# Editing an antibody Fv against a Bacillus fibronectin type III domain

The antibody Fv in this study covered a patch of β-strands and adjoining loops on a fibronectin type III domain-containing protein from Bacillus. That surface mixes exposed aromatic rings, small aliphatic side chains and charged groups. Every structure and every effect on binding described here was computed, not measured.

Target sequence: MKSKAVEFVTPPKAPENFQYQDLKNKSVKLTWDTVSGAQKYRVYRFSVKIAEVSNPSWSTTYLTPGTAYNFFVTAVGEGGESKQSNWIYFTAPKE

Starting design: VH: QVQLQQSDAELVKPGASVKISCKASGYTSTHYAIHWVKQKPEQGLEWIGYISLEFGDTKYNEKFKGKATLTADKSSSTAYMQLNSLTSEDSAVYFCKMDELDYWGQGTTLTVSS VL: DIVMTQSQKFMSTSLGNRVSVTCKASQNINKFLAWFQQKPGQSPKTLIYSASNRHSGVPDRFTGSGSGTDFTLTINNVQSEDLAEYFCQQMLNAPYTFGGGTKLEIK

Here is the predicted structure of the unmutated complex.
């Protein structure tokens, strides 16, 4: 006997408009658009998860001056983790 | 200055387990990951996995799932890799590497002999 | 898995020359590529990250270039201390795979 079609919960869409602002030698603020269905967001630096946050932003004071960074974020919802956002790149000023 | 100090070389018998350590010094943040890399002569370098020091989250090369287990002690800035069910194929030099500053440990030689 | 290919296993040169070590990815990896130097009996050292950014303390005679699938590490004015093996690694998607290495010999 065949059952009715099973509804599947899908992952949220990838975050959009991922950007940085207020970049200083040791600090930066990252922001992105809210994603429908997201329960939290994961922040990845050099492809490693370094934070989980509930709001579509993340800030740090732990940048290394002079270092070039890359980041992406994902959204996590009932259906799992989204694909990656756009990648962002910046170099922390030395001073 | 940042240094990654690995534990000493190991000589072990097949079937045993070993736990290799990698201690970071000279860096006060825990917002980084430690990657583990295997190097055999003539076979090059293989990425094993990473562990985020802040969160303890791991990611593994599928080839090493079940072989390697990565852990960390945030308070001592030390990452660990346990290798299980050792065979001669596990004989290699194992390196740790910090992702944030791209520094490498000195390597730990593992010799598995019958 | 993304395969990283360094087609030249050995290269030989003279002091002062310019050499180029190449690395090809099996798929587009954007600029998510690093270059490492490993001298005999030592651990690797990072030379270049994000395809073209020199790591702290690396001489400016080392330059990285390329994006997508084709990458080059260029060593200008080769010095005796550049005797080493050079590896590339992609950092886009796990497993973060390495190239097979290129050994540079200086006659």
């Amino acid at each position: 006997m065949k059952s009715k079609a099973v509804e599947f919960v899908t992952p949220p869409k990838a975050p959009e408009n991922f950007q940085y602002q207020d970049l200083k030698n040791k600090s930066v603020k990252l922001t992105w658009d809210t994603v429908s269905g997201a329960q939290k967001y994961r922040v990845y630096r050099f492809s490693v998860k370094i934070a989980e946050v509930s709001n579509p932003s993340w800030s740090t004071t732990y940048l290394t001056p002079g270092t070039a960074y890359n980041f992406f974020v994902t959204a996590v919802g009932e259906g799992g983790e989204s694909k990656q956002s756009n990648w962002i790149y910046f170099t922390a000023p030395k001073e | 200055q940042v240094q990654l100090q690995q534990s000493d070389a190991e000589l072990v018998k097949p079937g045993a387990s070993v736990k290799i350590s990698c201690k970071a010094s000279g860096y006060t943040s825990t917002h980084y990951a430690i990657h583990w890399v295997k190097q055999k002569p003539e076979q090059g370098l293989e990425w094993i996995g990473y562990i985020s020091l802040e969160f303890g989250d791991t990611k593994y090369n599928e080839k090493f799932k079940g072989k390697a287990t990565l852990t960390a002690d945030k308070s001592s800035s030390t990452a660990y890799m346990q290798l299980n069910s050792l065979t001669s194929e596990d004989s290699a030099v194992y390196f740790c590497k910090m992702d944030e500053l791209d520094y490498w440990g000195q390597g730990t030689t593992l010799t598995v002999s019958s | 898995d993304i395969v990283m290919t360094q087609s030249q296993k050995f290269m030989s040169t003279s002091l002062g020359n310019r050499v180029s070590v190449t690395c090809k990815a099996s798929q587009n990896i954007n600029k998510f590529l690093a270059w490492f130097q490993q001298k005999p009996g030592q651990s690797p050292k990072t030379l270049i990250y994000s395809a073209s950014n020199r790591h702290s303390g690396v001489p400016d005679r080392f330059t990285g270039s390329g994006s997508g699938t084709d990458f080059t590490l260029t060593i200008n004015n080769v010095q005796s201390e550049d005797l080493a093996e050079y590896f590339c690694q992609q950092m886009l998607n796990a497993p973060y795979t390495f190239g097979g290495g290129t050994k540079l010999e200086i006659k």

Binder residues carry a VH or VL prefix, and unprefixed residues belong to the target. Numbering is sequential along each chain and follows no antibody scheme.

At the start, VH lay over R45, the strand from V48 to E52, and loop residues Y62 and T64, while VL covered S47, A68, N70 and W87. Each design was made from, and compared with, the best so far, called the working design.

## 1. VL F32→Y

VL F32, in CDR-L1, rested against N70 and W87. Adding a hydroxyl to its ring was predicted to impair binding. The complex could not be modelled reliably, so no contacts were available to explain the loss.

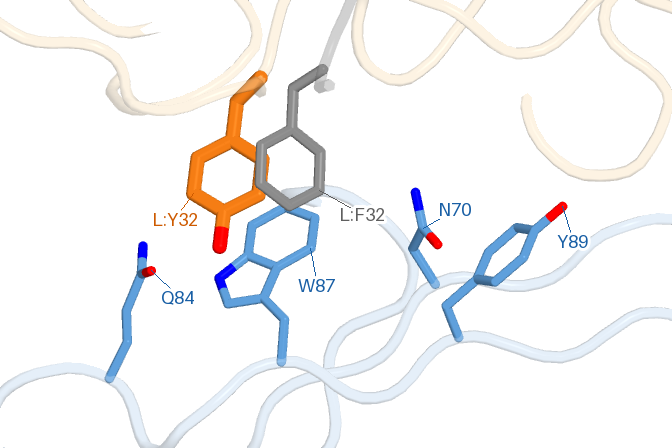
VL F32→Y near N70, W87 and Y89, with the old side chain gray, the new one orange and target residues blue. Only one of the repeated predictions is pictured each time, with dashes for its possible hydrogen bonds; the description keeps to bonds found in a majority of the models.

## 2. VL Y96→F

VL Y96, in CDR-L3, hydrogen-bonded to the backbone of S47. Removing its hydroxyl gave a large predicted gain, and this became the working design.

VL F96 packed against S47, and the VL L92 backbone now hydrogen-bonded to that serine. VH H31 reached Y62, VL N30 reached W87, and VH D57 no longer sat close to the like-charged E52. The hydroxyl may have held the interface in a poorer fit, costing more than its bond was worth.

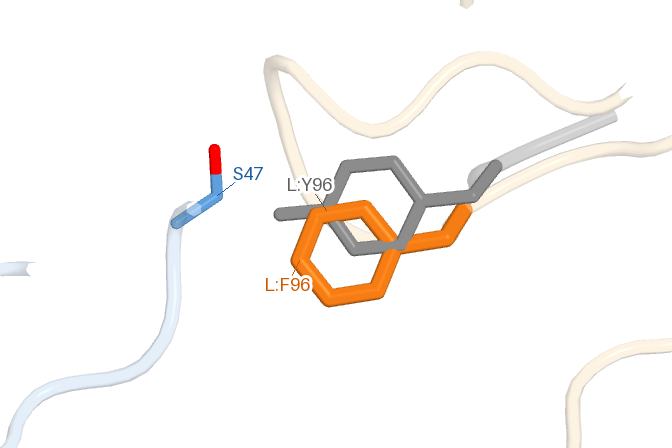
VL Y96→F beside S47.

## 3. VH S29→A + VH Y32→F + VL L92→F

VH S29 and VH Y32 only grazed Y62 and R45, respectively, while VL L92 lay against W87 and bonded to S47. The combination underperformed in silico.

VH A29 settled against Y62, and VL F92 still met W87, but the backbone bond to S47 disappeared, as did a bond from VH E100 to T64. These losses may have mattered, though no single edit could be blamed.

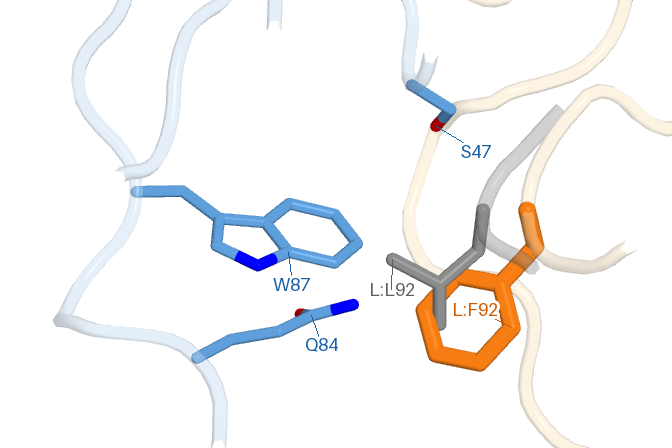
VL L92→F with S47, Q84 and W87.

## 4. VL N93→Y

VL N93, in CDR-L3, formed a hydrogen bond with Q84. Tyrosine left predicted binding essentially unchanged and was not adopted. Its ring merely brushed Q84, and the bond from VL L92 to S47 also lapsed, suggesting that neither hydrogen bond was decisive.

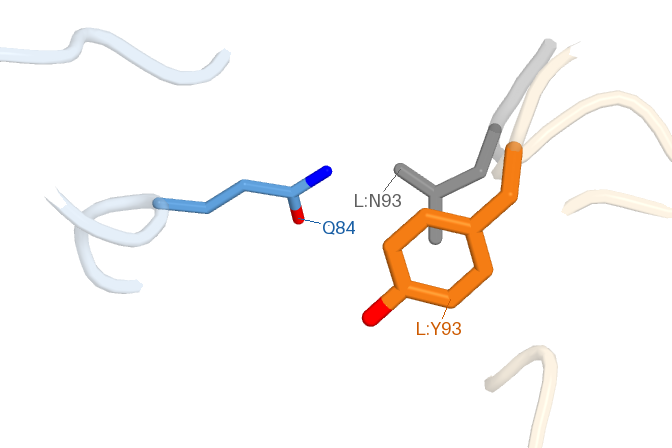
VL N93→Y beside Q84.

## 5. VH Y50→E + VL Y49→V

VH Y50 touched V48 and bonded to the K49 backbone. Framework residue VL Y49 covered T67 and A68, bonding to the latter's backbone. The calculation disfavored replacing them.

The Fv shifted, with VH E50 bonding to S47 and VL V49 retaining only A68. VH D57 lost its salt bridge to K49. The new polar contacts apparently did not repay what was given up.

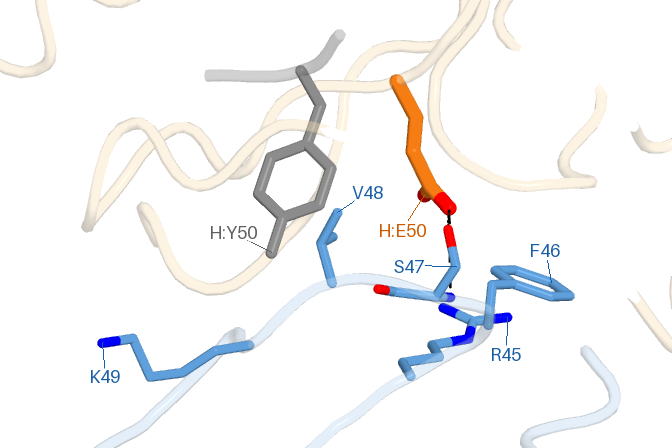
VH Y50→E along the target segment from R45 to K49.

## 6. VH Y32→F + VL F32→R + VL L92→Y

VH Y32 lightly touched R45, VL F32 lay against N70, F72 and W87, and VL L92 met S47 and W87. The result was a large predicted loss, with no dependable model of the complex. Placing a charge against a largely aromatic patch was one possible cause, but the edits were not separated.

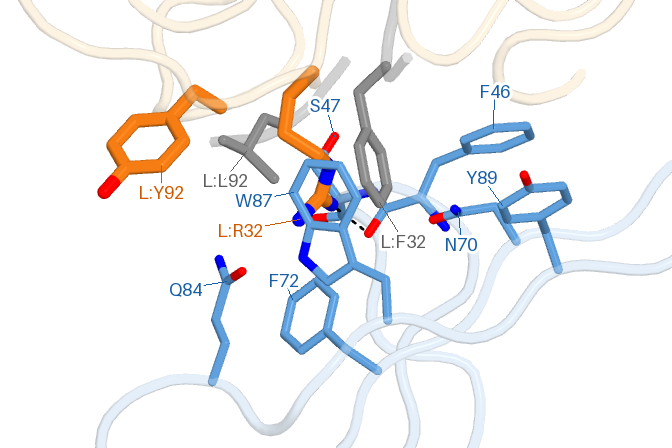
VL F32→R + VL L92→Y near S47, N70, F72 and W87.

## 7. VH H31→D + VH L101→Q + VL L92→N

VH H31 contacted R45 and Y62, VH L101 leaned on T64, and VL L92 met S47 and W87. These polar replacements were predicted to destabilize the complex.

In a shifted pose, VH D31 formed a salt bridge with R45, but VH D99 lost its own. VH Q101 bonded to T64, while VL N92 hardly reached W87. Trading one salt bridge for another probably gained little, and hydrophobic cover of W87 thinned.

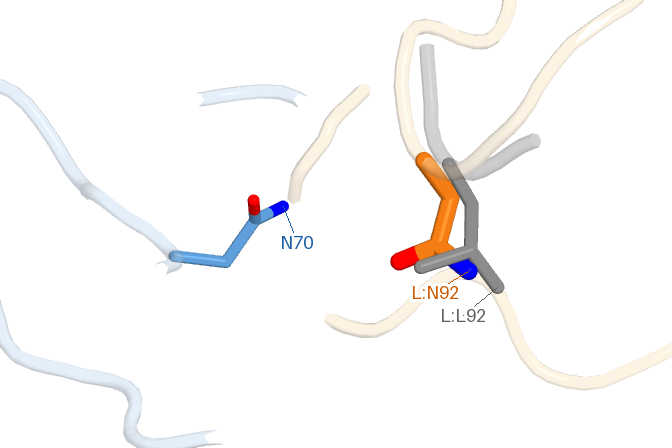
VL L92→N near N70, with the old binder superimposed on the new pose.

## 8. VL K31→F

VL K31, in CDR-L1, made only glancing contact with Y89. Phenylalanine underperformed in silico. It packed against N70 and Y89, but VL N30 lost its hydrogen bond to Y89 and VL N53 left A68. The ring seemed to gain its contacts at the expense of other residues.

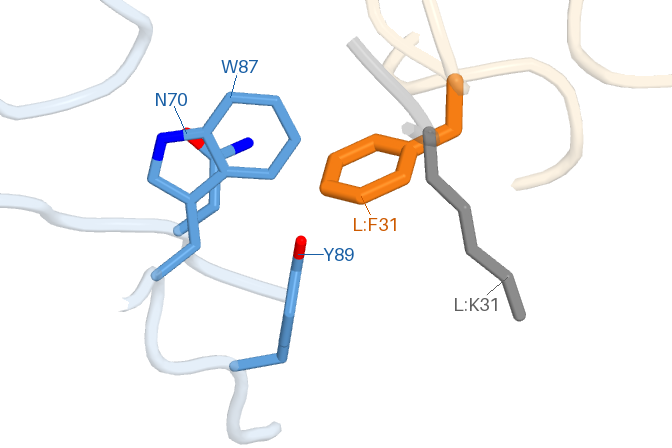
VL K31→F with N70, W87 and Y89.

## 9. VH A33→Y + VL L92→R + VL F96→R

VH A33 sat against V48, VL L92 against S47 and W87, and VL F96 against S47. The calculation strongly disfavored this design and yielded no trustworthy pose. Extra bulk and positive charge around S47 and V48 may have been hard to accommodate.

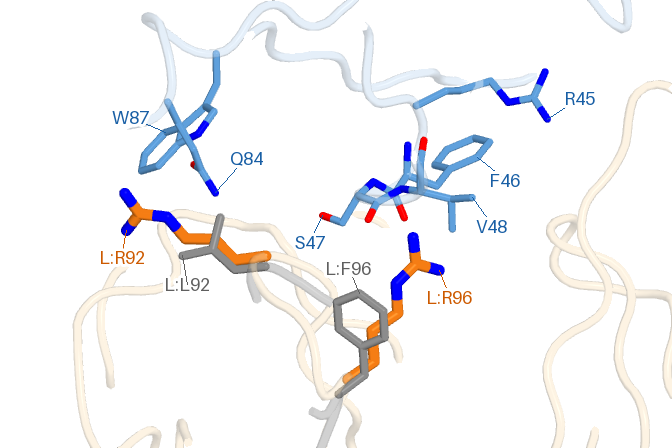
VL L92→R + VL F96→R near S47, V48 and W87, with the variant placed in the earlier design's pose.

## 10. VH H35→G + VH F55→V + VL F96→A

VH H35 skimmed V48, VH F55 rested on I50, and VL F96 on S47. Shrinking them was predicted to impair binding severely.

VH G35 and VL A96 made no lasting target contact, and VH V55 met K49 and A51 as the Fv moved. The smaller side chains probably left this stretch poorly filled.

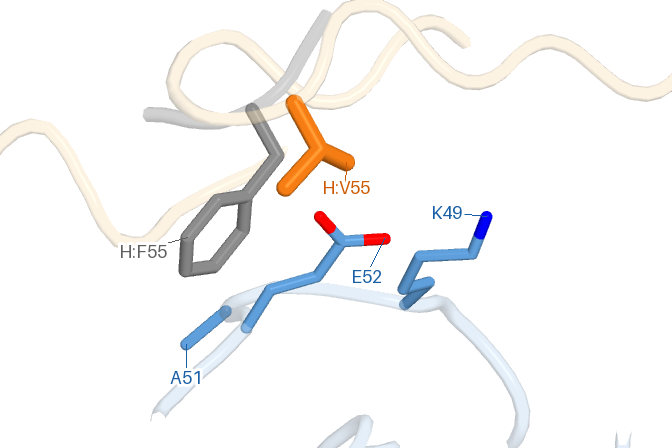
VH F55→V with K49, A51 and E52, the old binder overlaid on the new pose.

## 11. VH L101→W + VL N30→R + VL N53→T

VH L101, in CDR-H3, touched T64. VL N30 lay against W87 and bonded to Y89, and VL N53 contacted A68. Together the edits outperformed the working design in silico and were carried forward.

The pose changed. VH W101 lay against F46 and T67, VL R30 against Y89, and VL T53 bonded to the G66 backbone. VL F32 also reached F46. Aromatic packing around F46 plausibly outweighed the lost salt bridge between VH E100 and R45, though the credit belonged to the set.

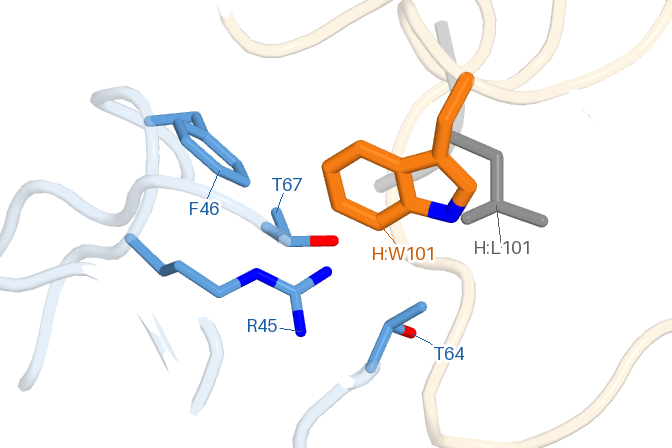
VH L101→W with R45, F46, T64 and T67.

## 12. VH S29→F + VL N93→Y

VH S29 now had no persistent target contact, and VL N93 only grazed W87. The pair was predicted to improve binding and entered the working design.

VH F29 packed against Y62, and both VL Y93 and VL L92 against W87, so covering exposed target rings was the likely benefit. VL N93→Y had been neutral in design 4. Either the changed pose made it useful or VH F29 supplied the gain, and both could have contributed.

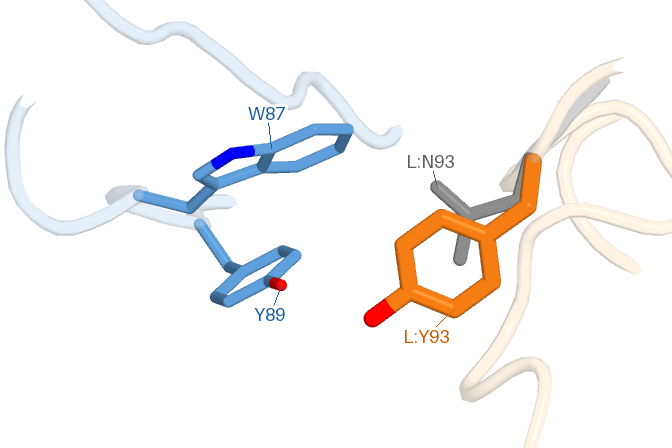
VL N93→Y with W87 and Y89.

## 13. VH D57→L

VH D57, in CDR-H2, formed a salt bridge with K49. Leucine brought a large predicted loss. It touched K49, A51 and E52, but the Fv shifted and VH F29 and VH T30 left Y62. Nonpolar contact apparently could not substitute for the charge pair.

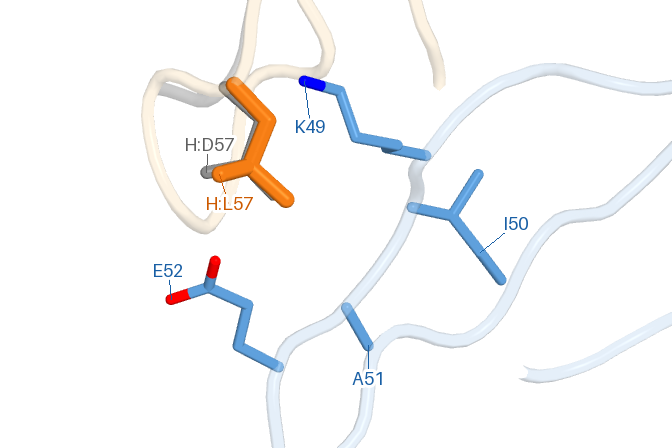
VH D57→L beside K49 through E52, with the old binder aligned to the new pose.

## 14. VH D57→P

The same aspartate, paired with K49, was next changed to proline. This was predicted to destabilize the complex greatly. VH P57 scarcely reached K49, and VH F29 and VH T30 again left Y62. Proline may also have strained the backbone, but the similar outcome with leucine pointed to the missing salt bridge.

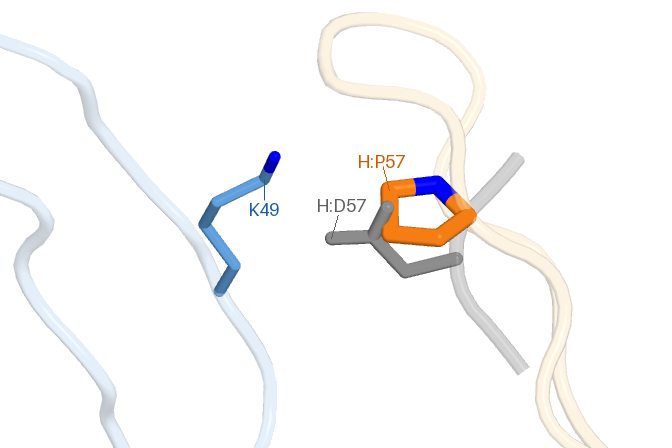
VH D57→P beside K49.

## 15. VL F32→Y + VL T53→S

VL F32 was by now surrounded by F46, A68, Y69, N70 and Y89, and VL T53 bonded to the G66 backbone. The design underperformed badly in silico, and its pose was uncertain. Together with design 1, this suggested that a hydroxyl on VL F32 was poorly tolerated, although the serine may have contributed.

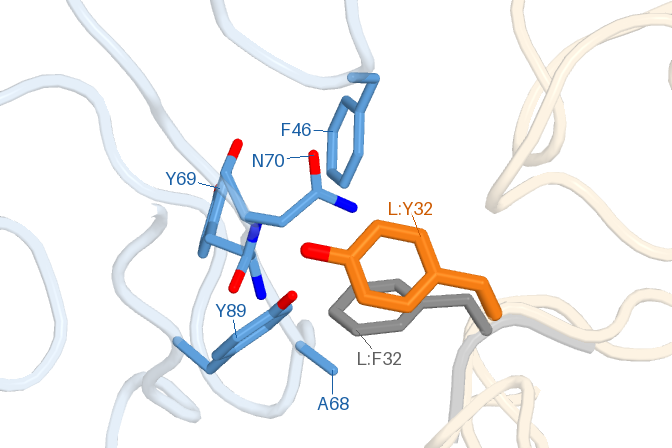
VL F32→Y among F46, A68, Y69, N70 and Y89, with the variant placed in the earlier design's pose.

## 16. VH F55→L + VL T53→V

VH F55 spanned K49 through E52, while VL T53 held the G66 backbone. A large predicted loss followed their replacement.

VH L55 reached only K49 and I50. VL V53, shaped like threonine but lacking its hydroxyl, lost the bond to G66, and VL S50 left T67. Either the reduced strand coverage or the missing bond could have been responsible.

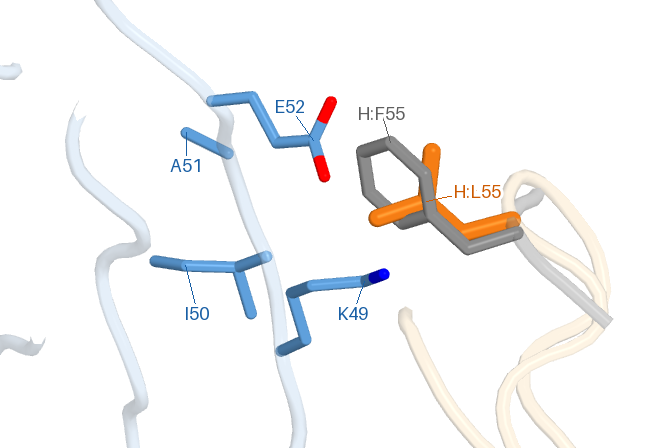
VH F55→L with K49, I50, A51 and E52.

## 17. VH F55→W + VL F32→Q

VH F55 lay along K49 through E52, and VL F32 nestled among F46, Y89 and A68 through N70. The calculation heavily disfavored this pair.

In an altered pose, VH W55 bonded to the I50 backbone but no longer covered K49 or E52. VL Q32 met W87 and bonded to Y89, away from F46. The added hydrogen bonds likely could not replace the broad packing of the phenylalanines.

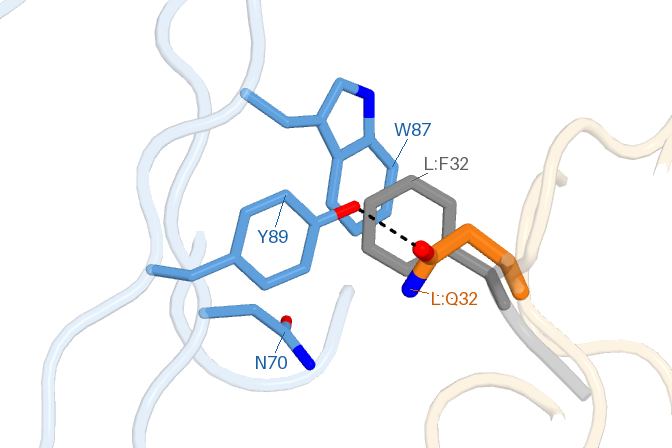
VL F32→Q with N70, W87 and Y89, the old binder superimposed on the new pose.

## 18. VL L92→F

VL L92 rested against W87. Phenylalanine was predicted to impair binding. Its ring met Y89 instead, suggesting that leucine fitted this space better, consistent with the losses in every combination that had replaced it.

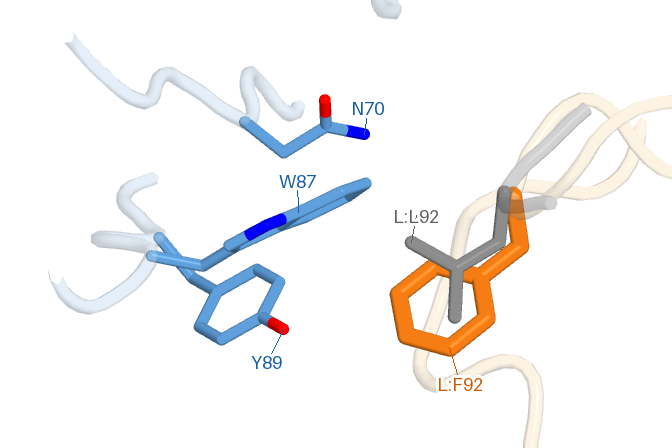
VL L92→F with N70, W87 and Y89.

## The best design

Design 12 was the best overall, with a large predicted gain over the start and a confidently modelled interface. It carried VH S29→F + VH L101→W + VL N30→R + VL N53→T + VL N93→Y + VL Y96→F.

Final design: VH: QVQLQQSDAELVKPGASVKISCKASGYTFTHYAIHWVKQKPEQGLEWIGYISLEFGDTKYNEKFKGKATLTADKSSSTAYMQLNSLTSEDSAVYFCKMDEWDYWGQGTTLTVSS VL: DIVMTQSQKFMSTSLGNRVSVTCKASQNIRKFLAWFQQKPGQSPKTLIYSASTRHSGVPDRFTGSGSGTDFTLTINNVQSEDLAEYFCQQMLYAPFTFGGGTKLEIK

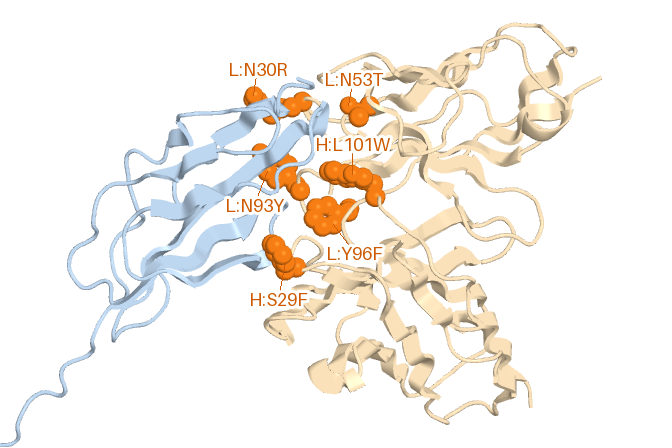
The whole complex, with the target pale blue, the binder pale orange and side chains that differ from the start as orange spheres.

## What this target wants from a binder

The predictions favored hydrophobic cover for the target's exposed rings: VL F32 and VH W101 at F46, VH F29 at Y62, and VL L92 and VL Y93 at W87. Beside S47, they favored phenylalanine over tyrosine at VL 96, the only gain traced to a single edit.

Along the V48 to E52 strand, the preferred design kept aromatic VH Y50 and VH F55, a small VH A33, and an acidic VH D57 facing K49. VL Y49 lay on T67, VL R30 on Y89, and VL T53 offered a hydroxyl to the G66 backbone. Among these, only the aspartate was tested alone.

The calculation disfavored removing that acid, adding polarity at VL 32, and placing phenylalanine at VL 31 or VL 92. Combinations that shrank the side chains around S47 and V48, or crowded them with bulk and charge, also fared poorly. New contacts often came with predicted losses when they displaced established ones.